# Mutating an antibody Fv against an anti-sigma factor antagonist

The target is an anti-sigma factor antagonist from Actinomycetota: MKRACDANITLVTADKHLRIDLRTEQDRVVLALHGELDLVGAPLLQSEIESAPVEAAPLIVLDLEDLQFIDSSGLRVILSTHERARERGQGFALTRGSHQVQRLLSIAGVSGHLQILGSPDELLAPGQKG

The starting Fv, numbered sequentially along each chain: VH: QVQLVQSGAEVKKPGSSVKVSCRASGGTSSDSRISWVRQAPGQGLEWMGGIVPPIDFDHYAQKFQGRVTITADASTSTAYMELSSLRSEDTAVYYCARLEYDVDEEDDTVTVDKEYWGQGTLVTVSS VL: AIRMTQSPSSVSASVGDRVTITCRASQSISSYLAWYQQKPGKAPKLLIYSASTLLSGVPSRFSGSGSGTDFTLTISSLQPEDFATYYCQQYYFLELTFGPGTKVDIK

Predicted structure:
Amino acid sequence: MKRACDANITLVTADKHLRIDLRTEQDRVVLALHGELDLVGAPLLQSEIESAPVEAAPLIVLDLEDLQFIDSSGLRVILSTHERARERGQGFALTRGSHQVQRLLSIAGVSGHLQILGSPDELLAPGQKG
Amino acid sequence: QVQLVQSGAEVKKPGSSVKVSCRASGGTSSDSRISWVRQAPGQGLEWMGGIVPPIDFDHYAQKFQGRVTITADASTSTAYMELSSLRSEDTAVYYCARLEYDVDEEDDTVTVDKEYWGQGTLVTVSS
Amino acid sequence: AIRMTQSPSSVSASVGDRVTITCRASQSISSYLAWYQQKPGKAPKLLIYSASTLLSGVPSRFSGSGSGTDFTLTISSLQPEDFATYYCQQYYFLELTFGPGTKVDIK
Repeated sequence: MKRACDANITLVTADKHLRIDLRTEQDRVVLALHGELDLVGAPLLQSEIESAPVEAAPLIVLDLEDLQFIDSSGLRVILSTHERARERGQGFALTRGSHQVQRLLSIAGVSGHLQILGSPDELLAPGQKG
Repeated sequence: QVQLVQSGAEVKKPGSSVKVSCRASGGTSSDSRISWVRQAPGQGLEWMGGIVPPIDFDHYAQKFQGRVTITADASTSTAYMELSSLRSEDTAVYYCARLEYDVDEEDDTVTVDKEYWGQGTLVTVSS
Repeated sequence: AIRMTQSPSSVSASVGDRVTITCRASQSISSYLAWYQQKPGKAPKLLIYSASTLLSGVPSRFSGSGSGTDFTLTISSLQPEDFATYYCQQYYFLELTFGPGTKVDIK
């Protein structure tokens, strides 16, 4: 099975701090984050966000369920992805993640504008497509 | 009981910078957010920016972007706000404020547990 | 940035009066709205967050309501210590904005 031919190929980065599993669906791309979204991991996520499958998708979903840690570097990539998606007319959503991650997002004052899904496959509410 | 104690009043010339400190004297909470708010004489409240100390995430009102820097030093329980390129309209009382949150472990509901304000620091900018 | 307005800019009232202050946001802020009280020469004091949730220790005569763009602070029976300026503040996303304030004066 050739990777270039699969619609749902999973990309695995080799960095011990962050692994990103990407899958492409008809209506979205899902980036599942595993490990730590920090100074080291943030550039890896940024690179994936700029990839062709992500740029082509009508909705970008960051799945935070398995994210163990996030700092200001990670948060800035999430925020820049939100702004980039809005400028390009793409949807952007997150899953809830761990209690620790959600706590930090709420305290940072970013939760009110970000679309939070119960799962990466949840259907969008009407009007979510920028 | 937490108290926020700010550095003393300052008189500055246009074009200079000011750095105001805000020290917590009673420990710190990991679930907190620190804001800097100013009030010109006879005017309303103006939010300048804030920081989330556990992740060192600073953010600013667009009006102040590029002129203000907010930092926190956990070892001294002190936050700082530095405002550069001062003008006469920057004459104000500068407040630090800390909100401490309680996050429900079952459903991630966030409530405000405590709020603290510093006593305010008058910065006067005059030639 | 999300612009906040308040009405009225000032109100003269007597002890025992019911006072209502309104706040309007330039776009929906859901329920991410706080109310602050400030007396001359003092730091502000948080009364209400999430549009209607009273901070612990705030007297029950204060209540808040609203969502979306229109919000109300009500003081059901004004007390001598309630003469102050009241500010709404949105905290929907990153940049926080205060309203211009409503001064509640003794009649």

Every structure here, and every gain, loss or tie, is computed rather than measured.

## VH I55→P and D108→E; VL F93→Y and L94→V

With these mutations, would you predict a stronger or weaker binder?

Result: Much weaker, by prediction. In CDR-H2, VH I55 touches target D71 and L104 and shares a backbone hydrogen bond with target S72. Proline, rigid and lacking a backbone NH, loses these contacts. Both CDR-L3 replacements let go of target L79. VH E108 gains a salt bridge to target R96, apparently too little to compensate. The starting Fv remains the working design.

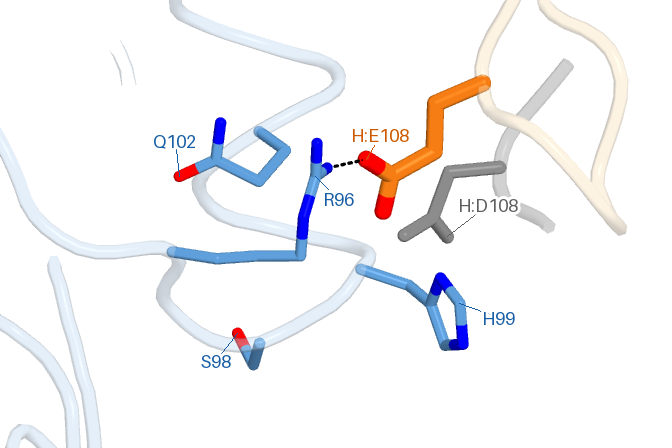
VH D108→E, old side chain gray and new orange, with target R96, H99 and Q102 in blue. The close-ups each come from a single predicted structure, whose polar contacts are dashed; the discussion ignores those that don't recur across predictions.

## VH R33→L and D108→S

Would this pair tighten or loosen the grip?

Result: Loosen it greatly, as modelled. VH R33 in CDR-H1 rests against target I107, and VH D108 in CDR-H3 hydrogen-bonds to target H99. The variant cannot be placed reliably, so what the replacements touch is unknown.

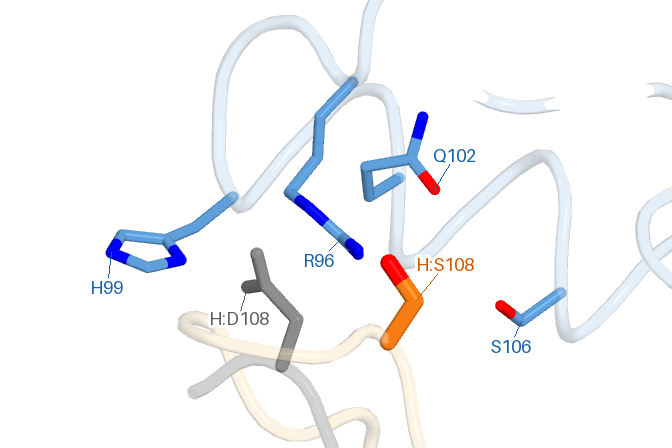
VH D108→S, overlaid on the working design's pose, near target R96, H99 and Q102.

## VH R33→Y, V52→I and D58→N; VL Y32→F

Is predicted binding better after these mutations, or not?

Result: Not. It is far worse. VH V52 meets target A108, and VH D58 forms a salt bridge with target R76, which neutral asparagine cannot reproduce. Lost charge or added bulk may matter, but there is no dependable structure to check.

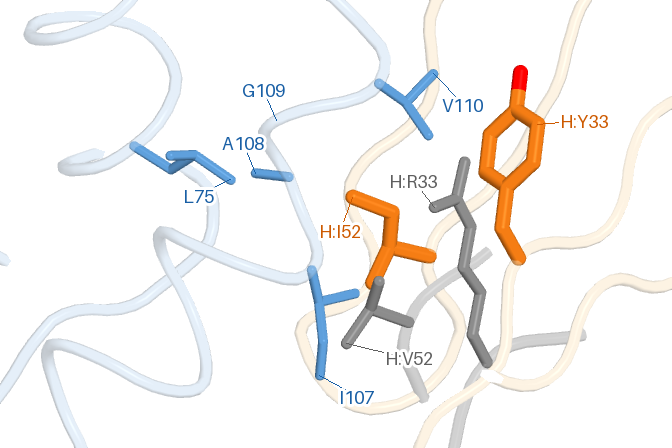
VH V52→I and R33→Y near target L75, I107 and A108.

## VH I55→W and D58→Q

Do these CDR-H2 mutations make the binder stickier?

Result: No, it is predicted to be less sticky. VH W55 lies against target R103, L104 and I107 but gives up the backbone bond to target S72. VH Q58 keeps a backbone hydrogen bond to target R76 without the salt bridge, a plausible cost. VL F93 also loses its packing.

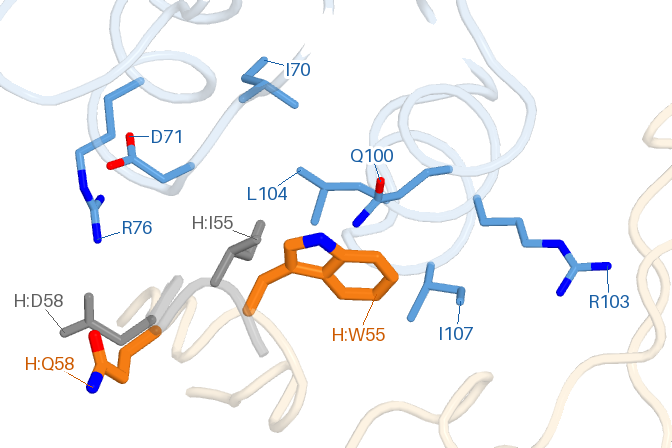
VH I55→W and D58→Q with target R76, R103, L104 and I107.

## VL Y32→K

Would you kindly tell me whether VL Y32→K binds more tightly or more loosely than the working design?

Result: More loosely, the prediction says. The CDR-L1 tyrosine lies against target G112, which lysine only grazes, and VL F93 again loses its packing. A flat ring may cover the glycine better than a flexible, charged chain.

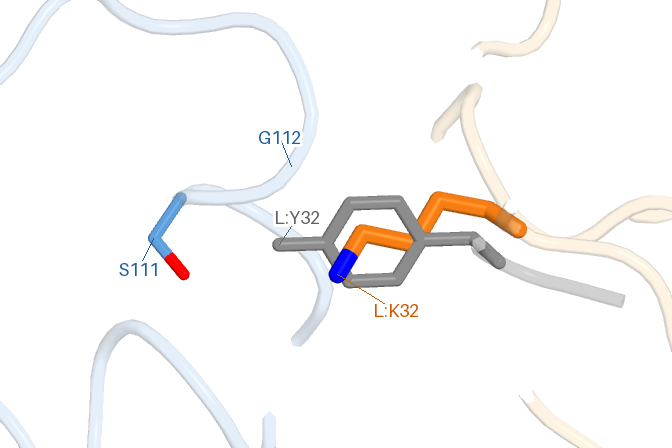
VL Y32→K beside target S111 and G112.

## VH Y101→R

If VH Y101→R were made, would you expect a stronger or weaker binder?

Result: Far weaker, as computed. This CDR-H3 tyrosine leans on target I107. A positive charge may be unwelcome beside that nonpolar side chain, though the variant yields no trustworthy structure.

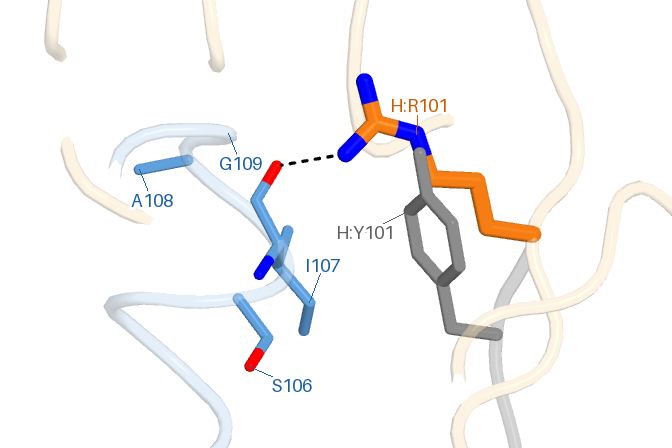
VH Y101→R near target S106, I107 and A108.

## VL F93→H

Would VL F93→H tighten or loosen the predicted grip?

Result: Neither, likely. Phenylalanine contacts target L79, V110 and H113, whereas the smaller, more polar histidine merely brushes H113. VL L94 also leaves target V110, while VL Y92 gains a backbone hydrogen bond to target H113. The contacts do not readily explain the tie, and the working design stays unchanged.

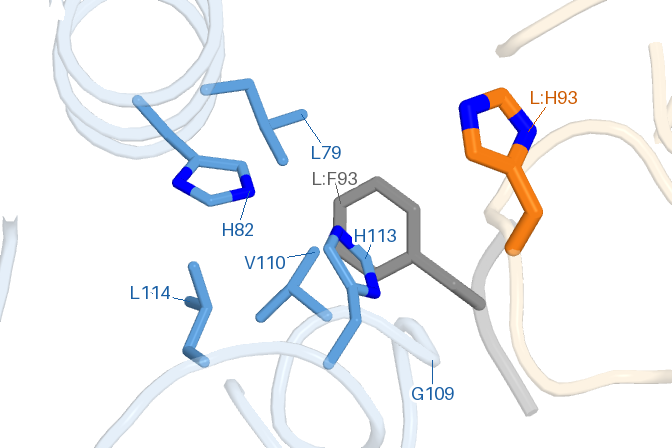
VL F93→H among target L79, V110 and H113.

## VH D56→E; VL F93→W

Is binding better after this pair, or not?

Result: Better, yes, by prediction. VL W93 keeps phenylalanine's contacts with target L79, V110 and H113 and adds a hydrogen bond to target E83, something its ring NH makes possible. VL Y92 gains the backbone bond to target H113, while VL Y32 leaves target G112. VH 56 only skims target S72 before and after, so tryptophan is the likelier contributor, though it is not tested alone. Both mutations enter the working design.

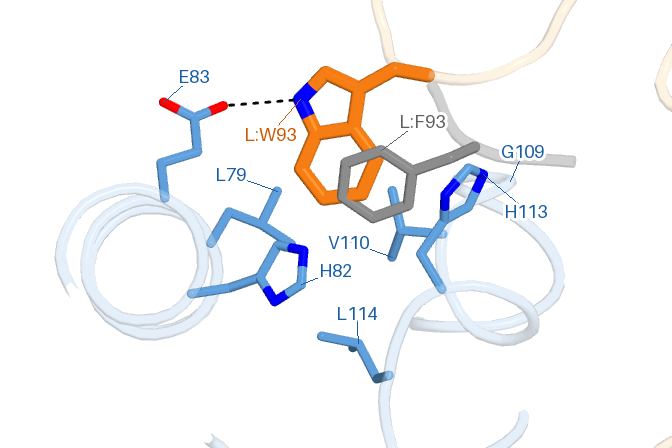
VL F93→W among target L79, E83, V110 and H113.

## VH F57→M

Does VH F57→M make the binder stickier?

Result: No, less sticky in the model. The CDR-H2 phenylalanine spans S72, L75, R76 and L79 on a target helix, while methionine holds only the leucines. A broad ring seems to suit this surface, and new hydrogen bonds from VH R33 and Y101 to the target backbone do not rescue the variant.

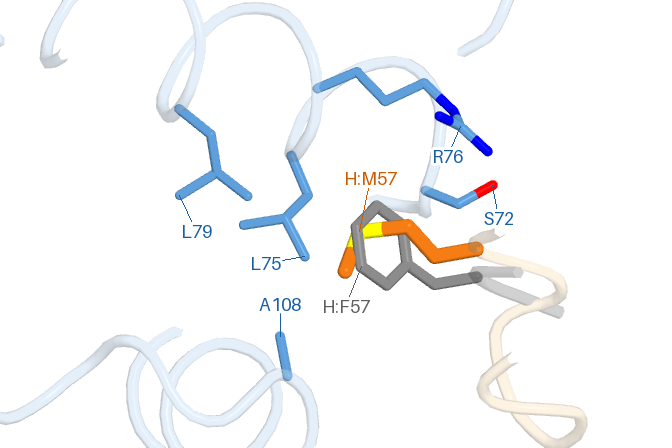
VH F57→M against target S72, L75, R76 and L79.

## VH D31→V, D58→S and E105→K; VL Y92→F

Could you tell me whether this variant binds more tightly or more loosely than the working design?

Result: Far more loosely, as predicted. VH D31 and D58 give up their salt bridges to target R103 and R76, respectively. Backbone hydrogen bonds from VH 105 to target H99 and VL 92 to target H113 also disappear. Removing acids opposite arginines probably hurts, but no single mutation can be blamed.

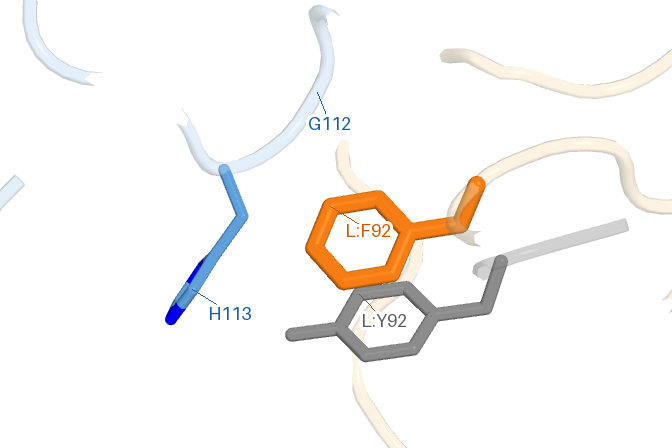
VL Y92→F beside target G112 and H113.

## VH R33→H and V110→Y; VL Y32→E and Y92→F

Would you call this variant a stronger or weaker binder?

Result: Weaker, by computation. VH H33 scarcely reaches target I107, and VL E32 loses tyrosine's packing against target H113. VH 110 still meets target S106 and VL 92 still meets target H113, so the first two losses are the more natural suspects.

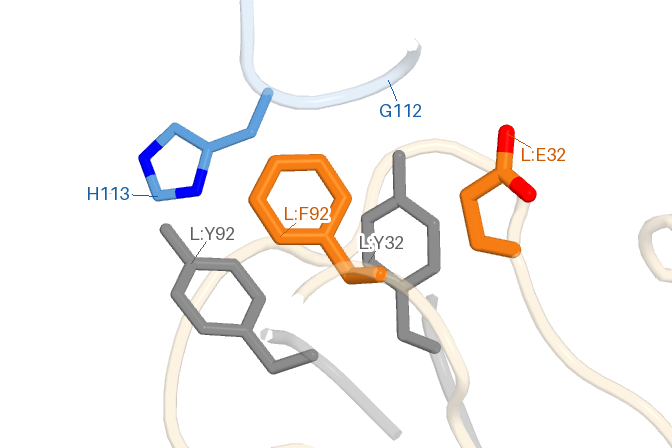
VL Y92→F and Y32→E beside target G112 and H113.

## VH D108→Y

Would VH D108→Y tighten or loosen the grip?

Result: Tighten it, the model suggests. In the working design, this aspartate pairs with target R96 and touches Q102. Tyrosine trades that salt bridge for packing across target H99, Q102 and R103, with a hydrogen bond to H99 and a backbone hydrogen bond to S106. Wider coverage of the helix appears to outweigh both the lost bridge and the lost bond from VH E105 to target H99. The mutation is carried forward.

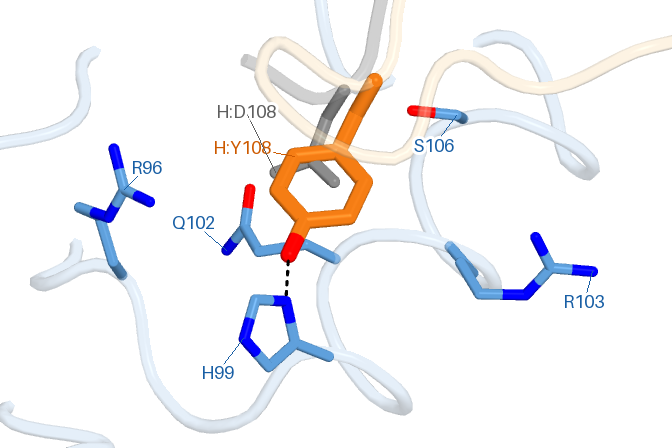
VH D108→Y with target R96, H99, Q102, R103 and S106.

## VH D58→N, V103→T and Y108→T; VL Y92→W

Is predicted binding better after these mutations, or not?

Result: Not. It is much worse. Of tyrosine's partners, the small VH T108 retains only target H99. VH N58 hydrogen-bonds to target R76 but lacks the charge pairing, and VH T103 makes no lasting contact. VL W92 still holds target H113, so the VH losses seem the likelier cause.

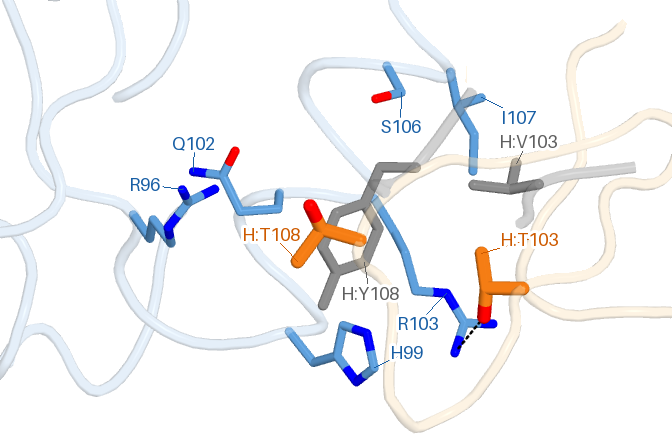
VH Y108→T and V103→T near target H99, Q102, R103 and S106.

## VH Y101→I and V110→E; VL L55→Q and L96→S

Do these mutations make the binder stickier?

Result: Yes, stickier, as modelled. Yet VH I101 and both VL positions make no sustained target contact, and VH E110 only brushes target S106, I107 and G109, where valine sat against S106. Elsewhere, VH V103 settles onto target S106 while VH R33 leaves target A108. The contacts do not explain the gain. All four mutations join the working design.

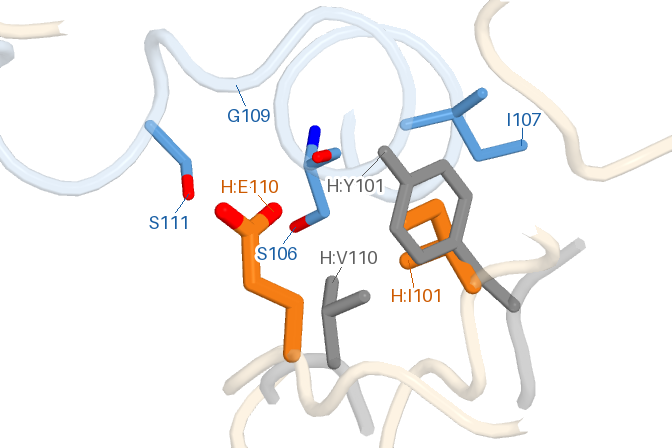
VH V110→E and Y101→I near target S106, I107 and G109.

## VH F57→M, D58→P and E110→I; VL L94→R

Would you please say whether this variant binds more tightly or more loosely than the working design?

Result: Much more loosely, by prediction. VH P58 loses both the salt bridge and the backbone hydrogen bond to target R76, and VH M57 misses target S72. VL R94 swaps packing against target L79 for a salt bridge to E83, and VH I110 meets target S106. These gains seemingly cannot offset the losses.

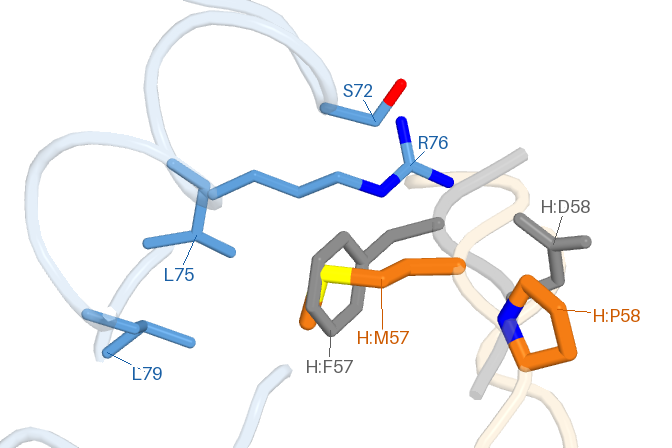
VH F57→M and D58→P against target S72, L75, R76 and L79.

## VH S32→I, E56→V and Y108→L; VL Y92→H

If these mutations were made, would you predict a stronger or weaker binder?

Result: Weaker, as computed. VH L108 gives up tyrosine's hold on target H99, Q102 and R103, probably the main cost. VL H92 preserves the contacts with target H113, VH V56 adds a backbone hydrogen bond to target S72, and VH I32 has no consistent partner.

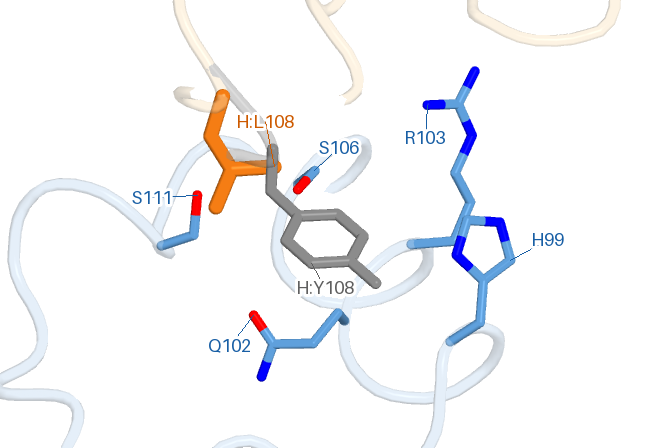
VH Y108→L near target H99, Q102, R103 and S106.

## The resulting design

The best design carries VH D56→E, Y101→I, D108→Y and V110→E with VL L55→Q, F93→W and L96→S. It is predicted to bind far better than the starting Fv, through a confidently modelled interface.

Its sequence: VH: QVQLVQSGAEVKKPGSSVKVSCRASGGTSSDSRISWVRQAPGQGLEWMGGIVPPIEFDHYAQKFQGRVTITADASTSTAYMELSSLRSEDTAVYYCARLEIDVDEEDYTETVDKEYWGQGTLVTVSS VL: AIRMTQSPSSVSASVGDRVTITCRASQSISSYLAWYQQKPGKAPKLLIYSASTLQSGVPSRFSGSGSGTDFTLTISSLQPEDFATYYCQQYYWLESTFGPGTKVDIK

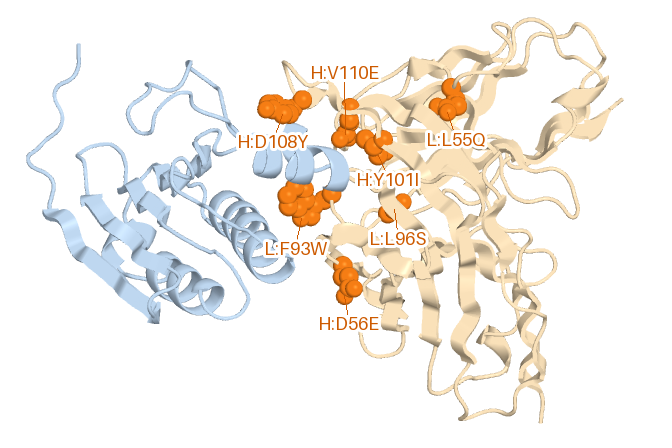
The final complex, target pale blue and binder pale orange, with mutated side chains as orange spheres.

## What does this target want?

The predictions favor broad aromatic side chains against the target's helices. VH F57 covers target S72, L75, R76 and L79, and VH Y108 combines packing and hydrogen bonding between target H99 and S106. Single mutations support both. Tryptophan at VL 93, reaching target L79, H82, E83, V110 and H113, is favored with less certainty.

They also favor acids at VH 31 and 58, opposite target R103 and R76, although that evidence comes from combined mutations. Around these, aliphatic VH V52, VH I55 and VL L94 meet target A108, L104 and L79, respectively. VH R33 holds target I107, and VL Y32 and Y92 lie against target H113.

The predictions disfavor methionine at VH 57, arginine at VH 101 and lysine at VL 32. Variants that put proline in CDR-H2, neutralize VH D58, replace VH R33 or shrink VH Y108 also fare worse, always alongside other mutations. A new salt bridge is no guarantee of a predicted gain when existing packing and hydrogen bonds are lost with it.